User: Which surface of the target, a PilZ domain-containing protein from Psychromonas, does this nanobody cover?

Target: MLITHDERRVFQRMEVKANVKIIKGEMEISGLCNDLSSTGMSLQVMEPVLRAGDNIKVILDTQNSRFVPLDVEANVLRVKEEAGRFIAAIEFTNFN

Starting nanobody: QVQLQESGGGLVQAGGSLRLSCAASGRTFNILEIGWFRQAPGKEREFVTAILAYVGLTNYADSVKGRFTISRDNAKNTAYLQMNSLKPEDTAVYYCAGEARTGGNAGDVVYYWGQGTQVTVSS

This is the structural model for those sequences.
């Protein structure tokens, strides 16, 4: 039996191609979820609007009423520019 | 602070079906993900499938895709593994695993394991 802290995953990240809504202050940003786990997400946005240290809200709704949408507050851990896109790694801090 | 209890294992003929349950009890409101692993004699424990608490996202090991289906009843804090078209190679002890935060939204992620349930598929 394994018991691990946050840095050692028992479950793999799930690869996803799903649209998300990102809220930073008054700004509402459209993005794409690349992958998802219980504790974090990799996001793609098309503009340089996210910075490491930002606190944001992220909503992913599959439109399936049998499941609760993902509605979380998160901290942006890092942002990398890649081929004109911006890839943010985020850590969930509060589930709504 | 979470206990996981598997049930539903047994002996089944090849081509048959079996449904496993994993009931969670204790401080279950922080469960983020539930899944199944299996271990055959003399082999390493391997991932079978998992389901997130939110959005219902799932993943499956390649060896079980199309035959196994994971589902979750949030009201009962129970995950189910429907196993169809069973093969002798599916014979193993099946373990339920859960991932939860220890103290609400700010807690560390910890993992819980059940005791396992034997599935035996005869040819």
């Amino acid at each position: 039996m394994l018991i691990t802290h946050d840095e050692r995953r028992v479950f793999q990240r799930m690869e996803v191609k799903a649209n998300v809504k990102i809220i930073k202050g008054e700004m509402e940003i459209s993005g794409l979820c690349n992958d998802l786990s219980s504790t974090g997400m990799s996001l793609q946005v098309m503009e340089p609007v996210l910075r490491a240290g930002d606190n944001i809200k992220v909503i992913l709704d599959t439109q399936n009423s049998r499941f609760v949408p993902l509605d979380v507050e998160a901290n942006v851990l890092r942002v990398k520019e890649e081929a004109g896109r911006f890839i943010a790694a985020i850590e969930f801090t509060n589930f709504n | 602070q979470v206990q996981l209890q598997e049930s539903g294992g047994g002996l089944v003929q090849a081509g048959g079906s079996l449904r496993l349950s994993c009931a969670a009890s204790g401080r279950t409101f922080n469960i983020l993900e539930i899944g199944w692993f299996r271990q055959a004699p003399g082999k390493e424990r391997e991932f079978v499938t998992a389901i997130l608490a939110y959005v219902g996202l799932t993943n499956y090991a390649d060896s079980v895709k199309g035959r196994f289906t994971i589902s979750r009843d949030n009201a009962k804090n129970t995950a189910y593994l429907q196993m169809n078209s069973l093969k002798p190679e599916d014979t193993a002890v099946y373990y339920c695993a859960g991932e939860a935060r220890t103290g609400g939204n700010a807690g560390d992620v910890v993992y819980y394991w059940g005791q396992g349930t034997q599935v035996t598929v005869s040819s």

Model: It covers the target's loop around V10 and F11, a largely hydrophobic patch including M14, L36, L70 and F95, and neighbouring S38 and T39. Numbering is sequential along each chain. All structures and binding effects here, however believable, are computed rather than measured.

User: What does the first round, A50V/V109L, do?

Model: Predicted affinity falls. Originally, A50 in CDR2 lies against target F11, and V109 in CDR3 against target T39. The mutant has no reliable pose, so crowding by either larger side chain is only a guess.

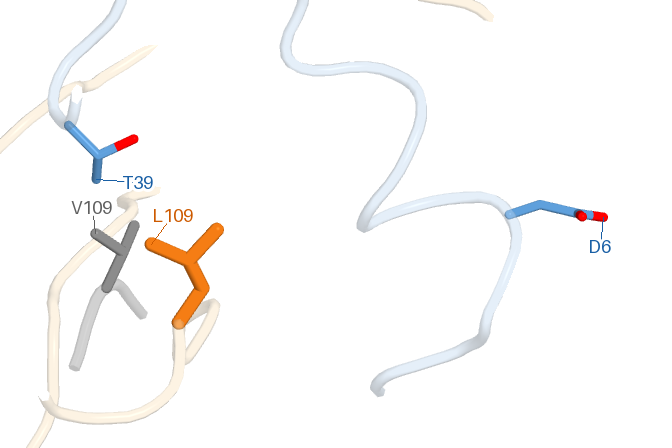
V109L near target D6 and T39, with the old side chain gray, the new one orange and target residues blue. The close-ups each come from a single predicted structure, whose polar contacts are dashed; the text goes by what most predictions agree on, which may be fewer bonds.

User: And E99D/V110A, in CDR3?

Model: Predicted affinity holds about level, so the starting nanobody remains the working design. The shorter acid still touches target F11 and hydrogen-bonds to S38, while position 110 has no lasting contact either way.

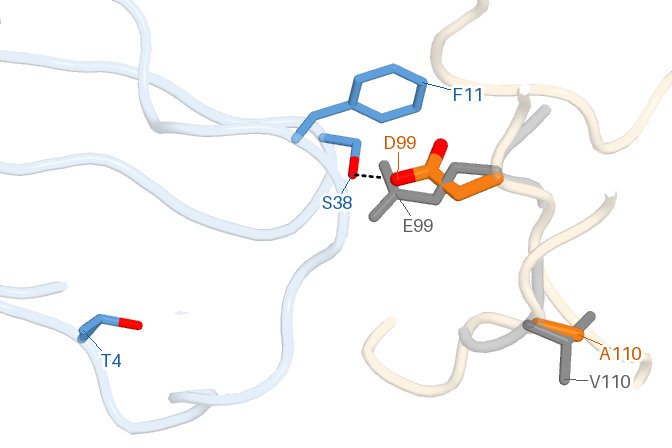
E99D/V110A with target T4, F11 and S38.

User: What about I34M/Y54F?

Model: The modelled interface improves, and both mutations are kept. Without its hydroxyl, CDR2's ring at 54 trades target V68 for L36 and S38, retaining L70 and F95. That may suit this greasy patch, though CDR1's residue 34, which only grazes target F11, could contribute too.

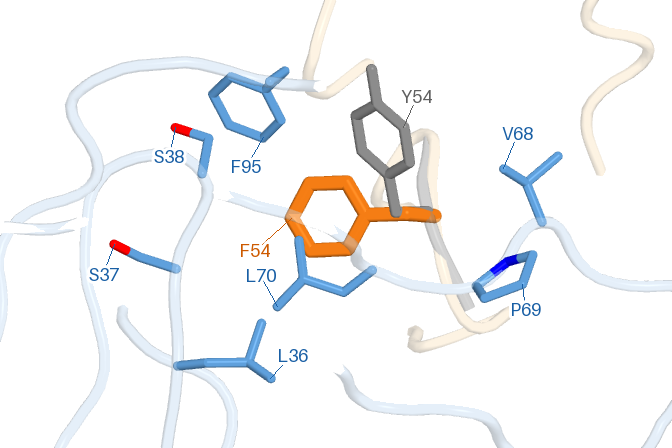
Y54F among target L36, S38, V68, L70 and F95.

User: Next, G107A/Y111A in CDR3?

Model: Predicted affinity rises, making this the working design. Unlike the glycine, A107 rests on target E91 and forms a backbone hydrogen bond with F92. Y111 covered target R9 through F11; alanine touches only V10, but the binder's E99 now reaches R9 and V10's backbone. Removing the ring may let CDR3 settle, although neither mutation is tested alone.

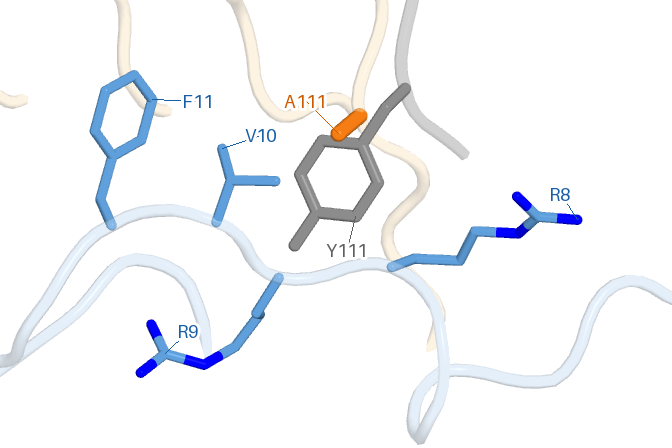
Y111A beside target R8, R9, V10 and F11.

User: How does F54L/G98R fare?

Model: The modelled interface deteriorates sharply. Leucine retains only target L70 from the ring's contacts, and the binder's A107 loses its backbone bond. Residue 98, at CDR3's base, hardly meets the target, but arginine might disturb the loop.

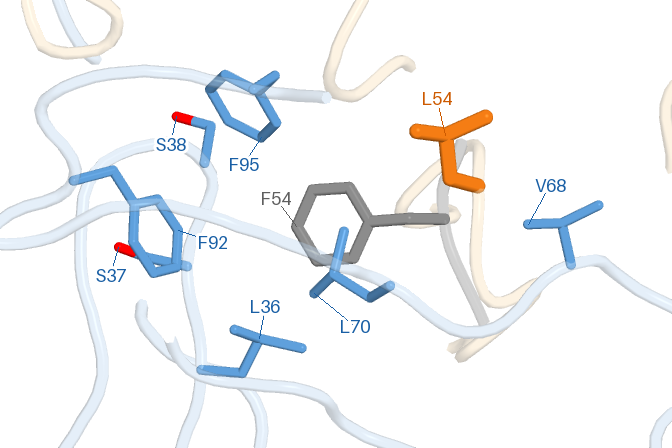
F54L with target L36, S38, L70 and F95.

User: And L52Q/G98K?

Model: Predicted affinity falls steeply. In CDR2, glutamine still meets target M14 and L36, but puts a polar group against hydrophobic ones. The binder's A107 again loses its bond, suggesting that a long, charged residue at 98 unsettles CDR3.

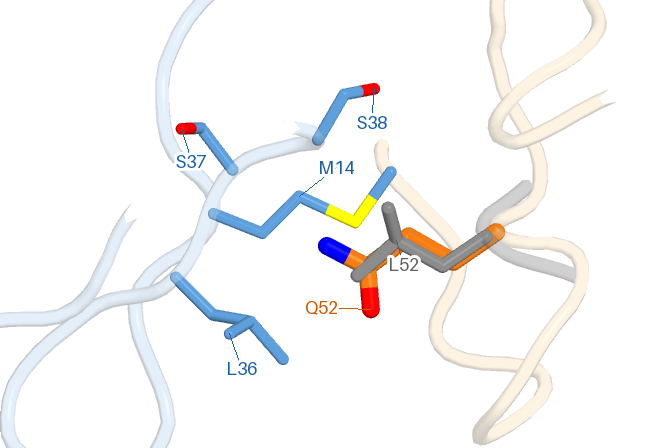
L52Q near target M14, L36 and S38.

User: What happens with L57P/N105D?

Model: There is a large fall in predicted affinity. CDR2's L57 covered target M14, V16 and L36; proline merely brushes M14, and the binder's V55 loses its backbone bond to target V68. Proline plausibly distorts the loop. CDR3's residue 105 stays marginal, near target T93.

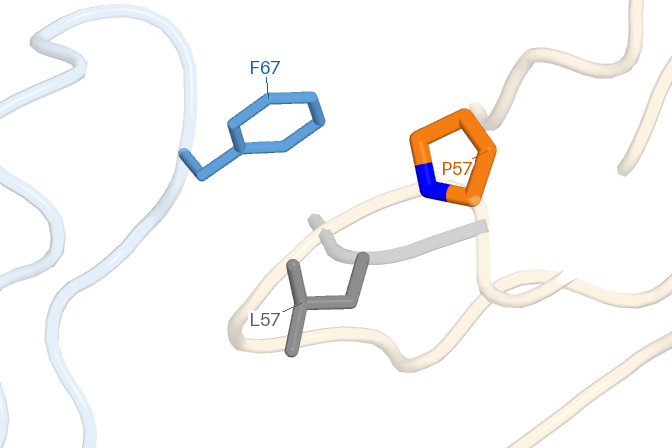
L57P and target F67, with the old binder overlaid on the new pose.

User: And L52F/F54Y?

Model: The modelled interface improves, and the pair joins the working design. F52 keeps target M14 and L36 and adds L70. The restored tyrosine leaves target L36 and S38 for V68 and P69, still holding L70 and F95. The rings seem to share the patch, so the preference at 54 may depend on its neighbour.

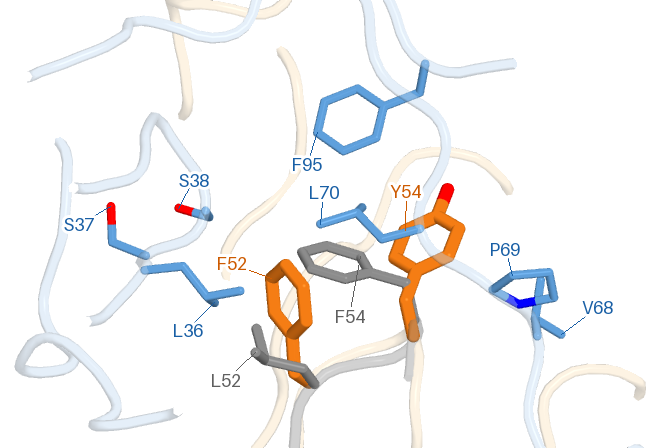
L52F/F54Y with target L36, V68, P69, L70 and F95.

User: What follows from E33P/Y54R?

Model: A marked deterioration of the modelled interface. R54 gains hydrogen bonds to the target's backbone but leaves F95, and the binder's V55 loses its bond to target V68. Polar contacts may be poor substitutes for ring packing here. Proline in CDR1 also exchanges target M14 for S38.

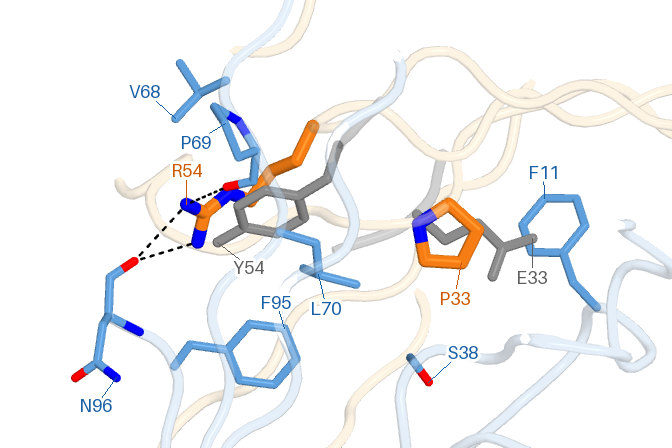
E33P/Y54R with target F11, S38, V68, F95 and N96.

User: How about N30S/A111V?

Model: Predicted affinity is essentially unchanged, so neither is kept. CDR1's position 30 makes no stable contact. V111 adds target R9, while the binder's E99 stops leaning on target V10, perhaps an even trade.

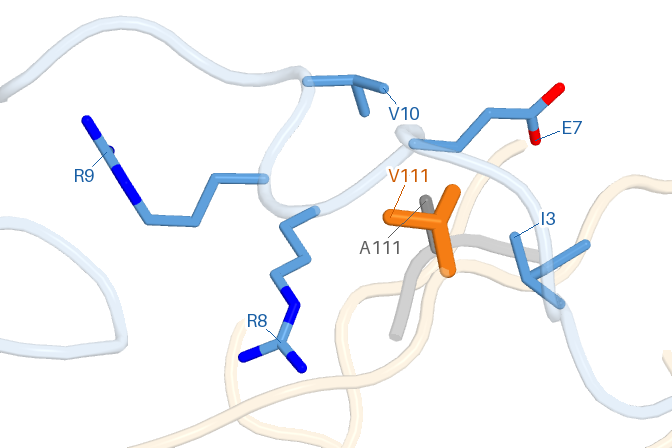
A111V beside target R8, R9 and V10.

User: And G35F/F52L?

Model: The modelled interface deteriorates severely, leaving no dependable pose. Leucine at 52 was accommodated earlier, so suspicion rests on CDR1's position 35, where a ring might fill the space that target F11 needs.

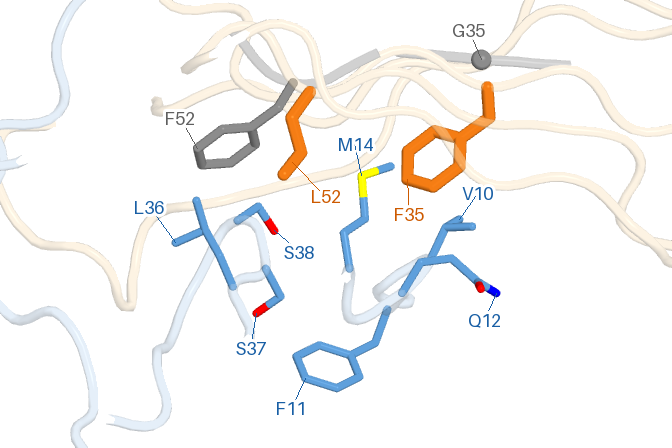
G35F/F52L with target F11, M14 and L36.

User: What does G35S/G56E give?

Model: Predicted affinity falls a long way, again without a trustworthy pose. These glycines only skimmed target F11 and F67, respectively. Their small size or backbone flexibility may matter, but contacts cannot settle this.

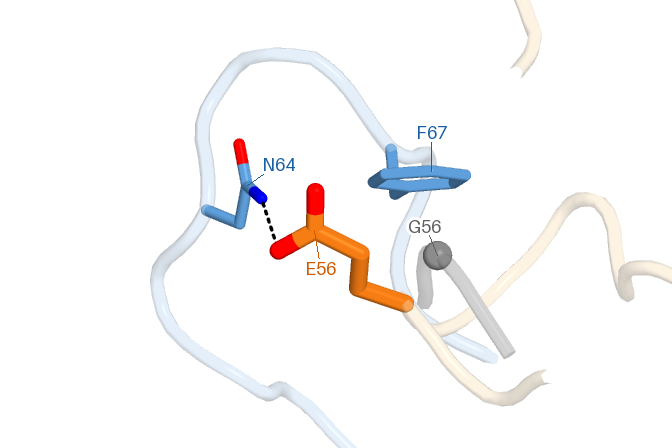
G56E near target N64 and F67.

User: And F52Y/V55P, in CDR2?

Model: The modelled interface deteriorates greatly. Y52 gains a hydrogen bond to target S37's backbone but leaves M14. Proline, lacking an amide hydrogen, loses the backbone bond to target V68, though it forms one with T62. The binder's Y54 also leaves target P69 and F95, suggesting a displaced loop.

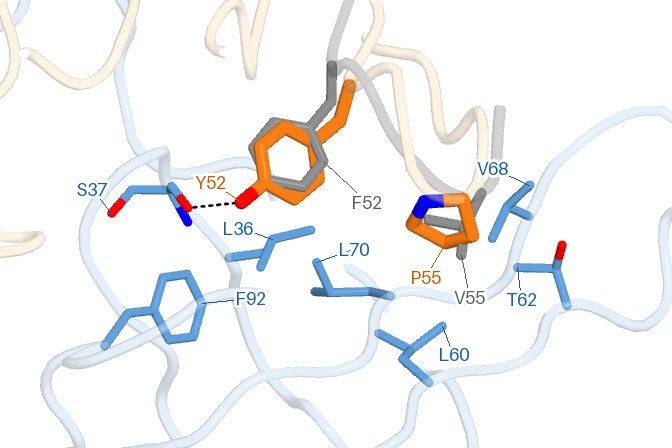
F52Y/V55P with target L36, S37, T62 and V68.

User: What about G56L/E99D?

Model: Predicted affinity falls heavily. L56 gains packing against target F67, but the binder's V55 leaves target P69, and D99 loses the bond to target F11's backbone. CDR2 may need its glycine; however, E99D's earlier neutral showing came before E99 had that bond, so either mutation could be responsible.

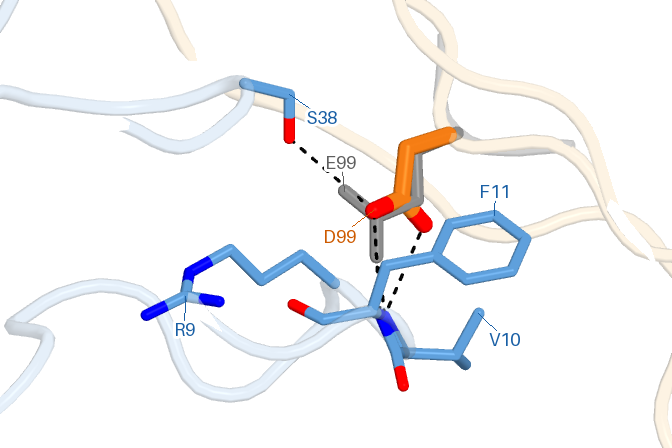
E99D with target R9, V10, F11 and S38.

User: And F52L/L57M?

Model: The modelled interface deteriorates. Position 52 gives up target L70, and position 57 gives up target L36. Both stay hydrophobic, so shape probably matters as well as greasiness.

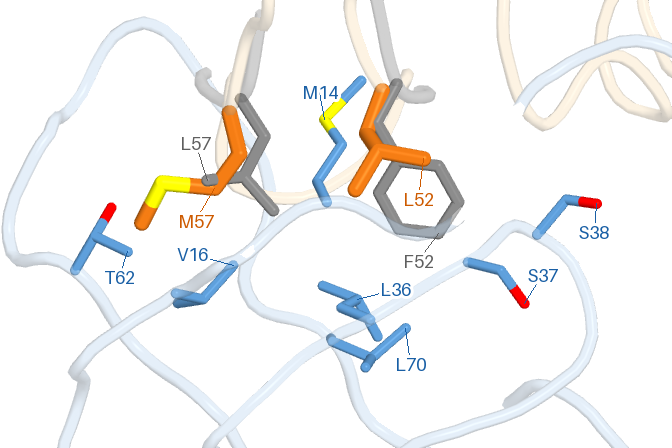
F52L/L57M with target M14, V16, L36 and L70.

User: How does E33M/V55I compare?

Model: Predicted affinity barely moves, and the working design stands. M33 still touches target F11 and M14, so the charge seems dispensable. I55 preserves the backbone bond to target V68 and adds L70, while the binder's F52 leaves target M14.

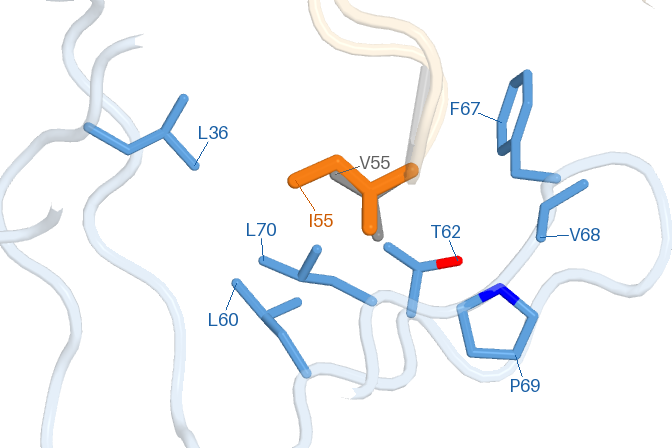
V55I among target L60, T62, V68, P69 and L70.

User: And A107L/V109E?

Model: Predicted affinity falls. L107 loses the backbone bond to target F92 and scarcely reaches E91, perhaps through bulk. E109 gains a hydrogen bond to target S38 but no longer rests against R8.

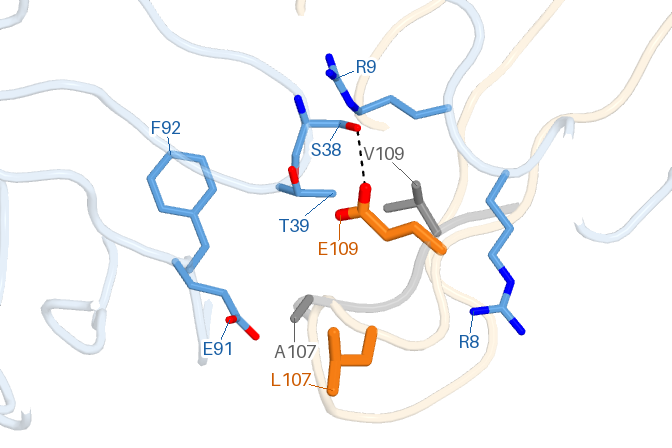
A107L/V109E with target R8, S38, T39, E91 and F92.

User: Which design comes out best overall?

Model: The one from the L52F/F54Y round, which differs from the start by I34M/L52F/G107A/Y111A. Its predicted affinity is far higher, and its interface is modelled with confidence.

Final nanobody: QVQLQESGGGLVQAGGSLRLSCAASGRTFNILEMGWFRQAPGKEREFVTAIFAYVGLTNYADSVKGRFTISRDNAKNTAYLQMNSLKPEDTAVYYCAGEARTGGNAADVVAYWGQGTQVTVSS

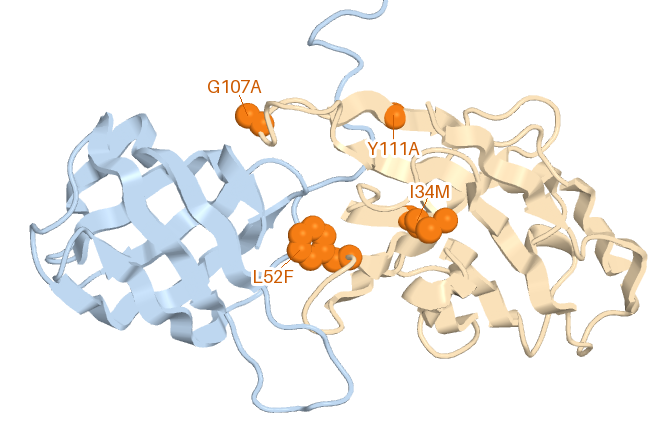
The final complex, target pale blue and binder pale orange, with side chains that differ from the start as orange spheres.

User: So what does this target want from a binder?

Model: The predictions favor a hydrophobic CDR2: aromatic F52 and Y54 across target L36, L70 and F95, valine or isoleucine at 55 with a backbone bond to target V68, and L57 against target V16 and L36. Target V10 and F11 sit against the binder's F37 and E99, with small residues nearby at 35, 50 and 111. In CDR3, E99 also hydrogen-bonds to target S38, a compact A107 pairs with target F92's backbone, and D108 forms a salt bridge with target R8.

They disfavor designs that replace the binder's glycines at 35, 56 or 98, put proline at 55 or 57, or bring glutamine to 52 or arginine to 54. Because the mutations come in pairs, these preferences for individual positions remain inferences.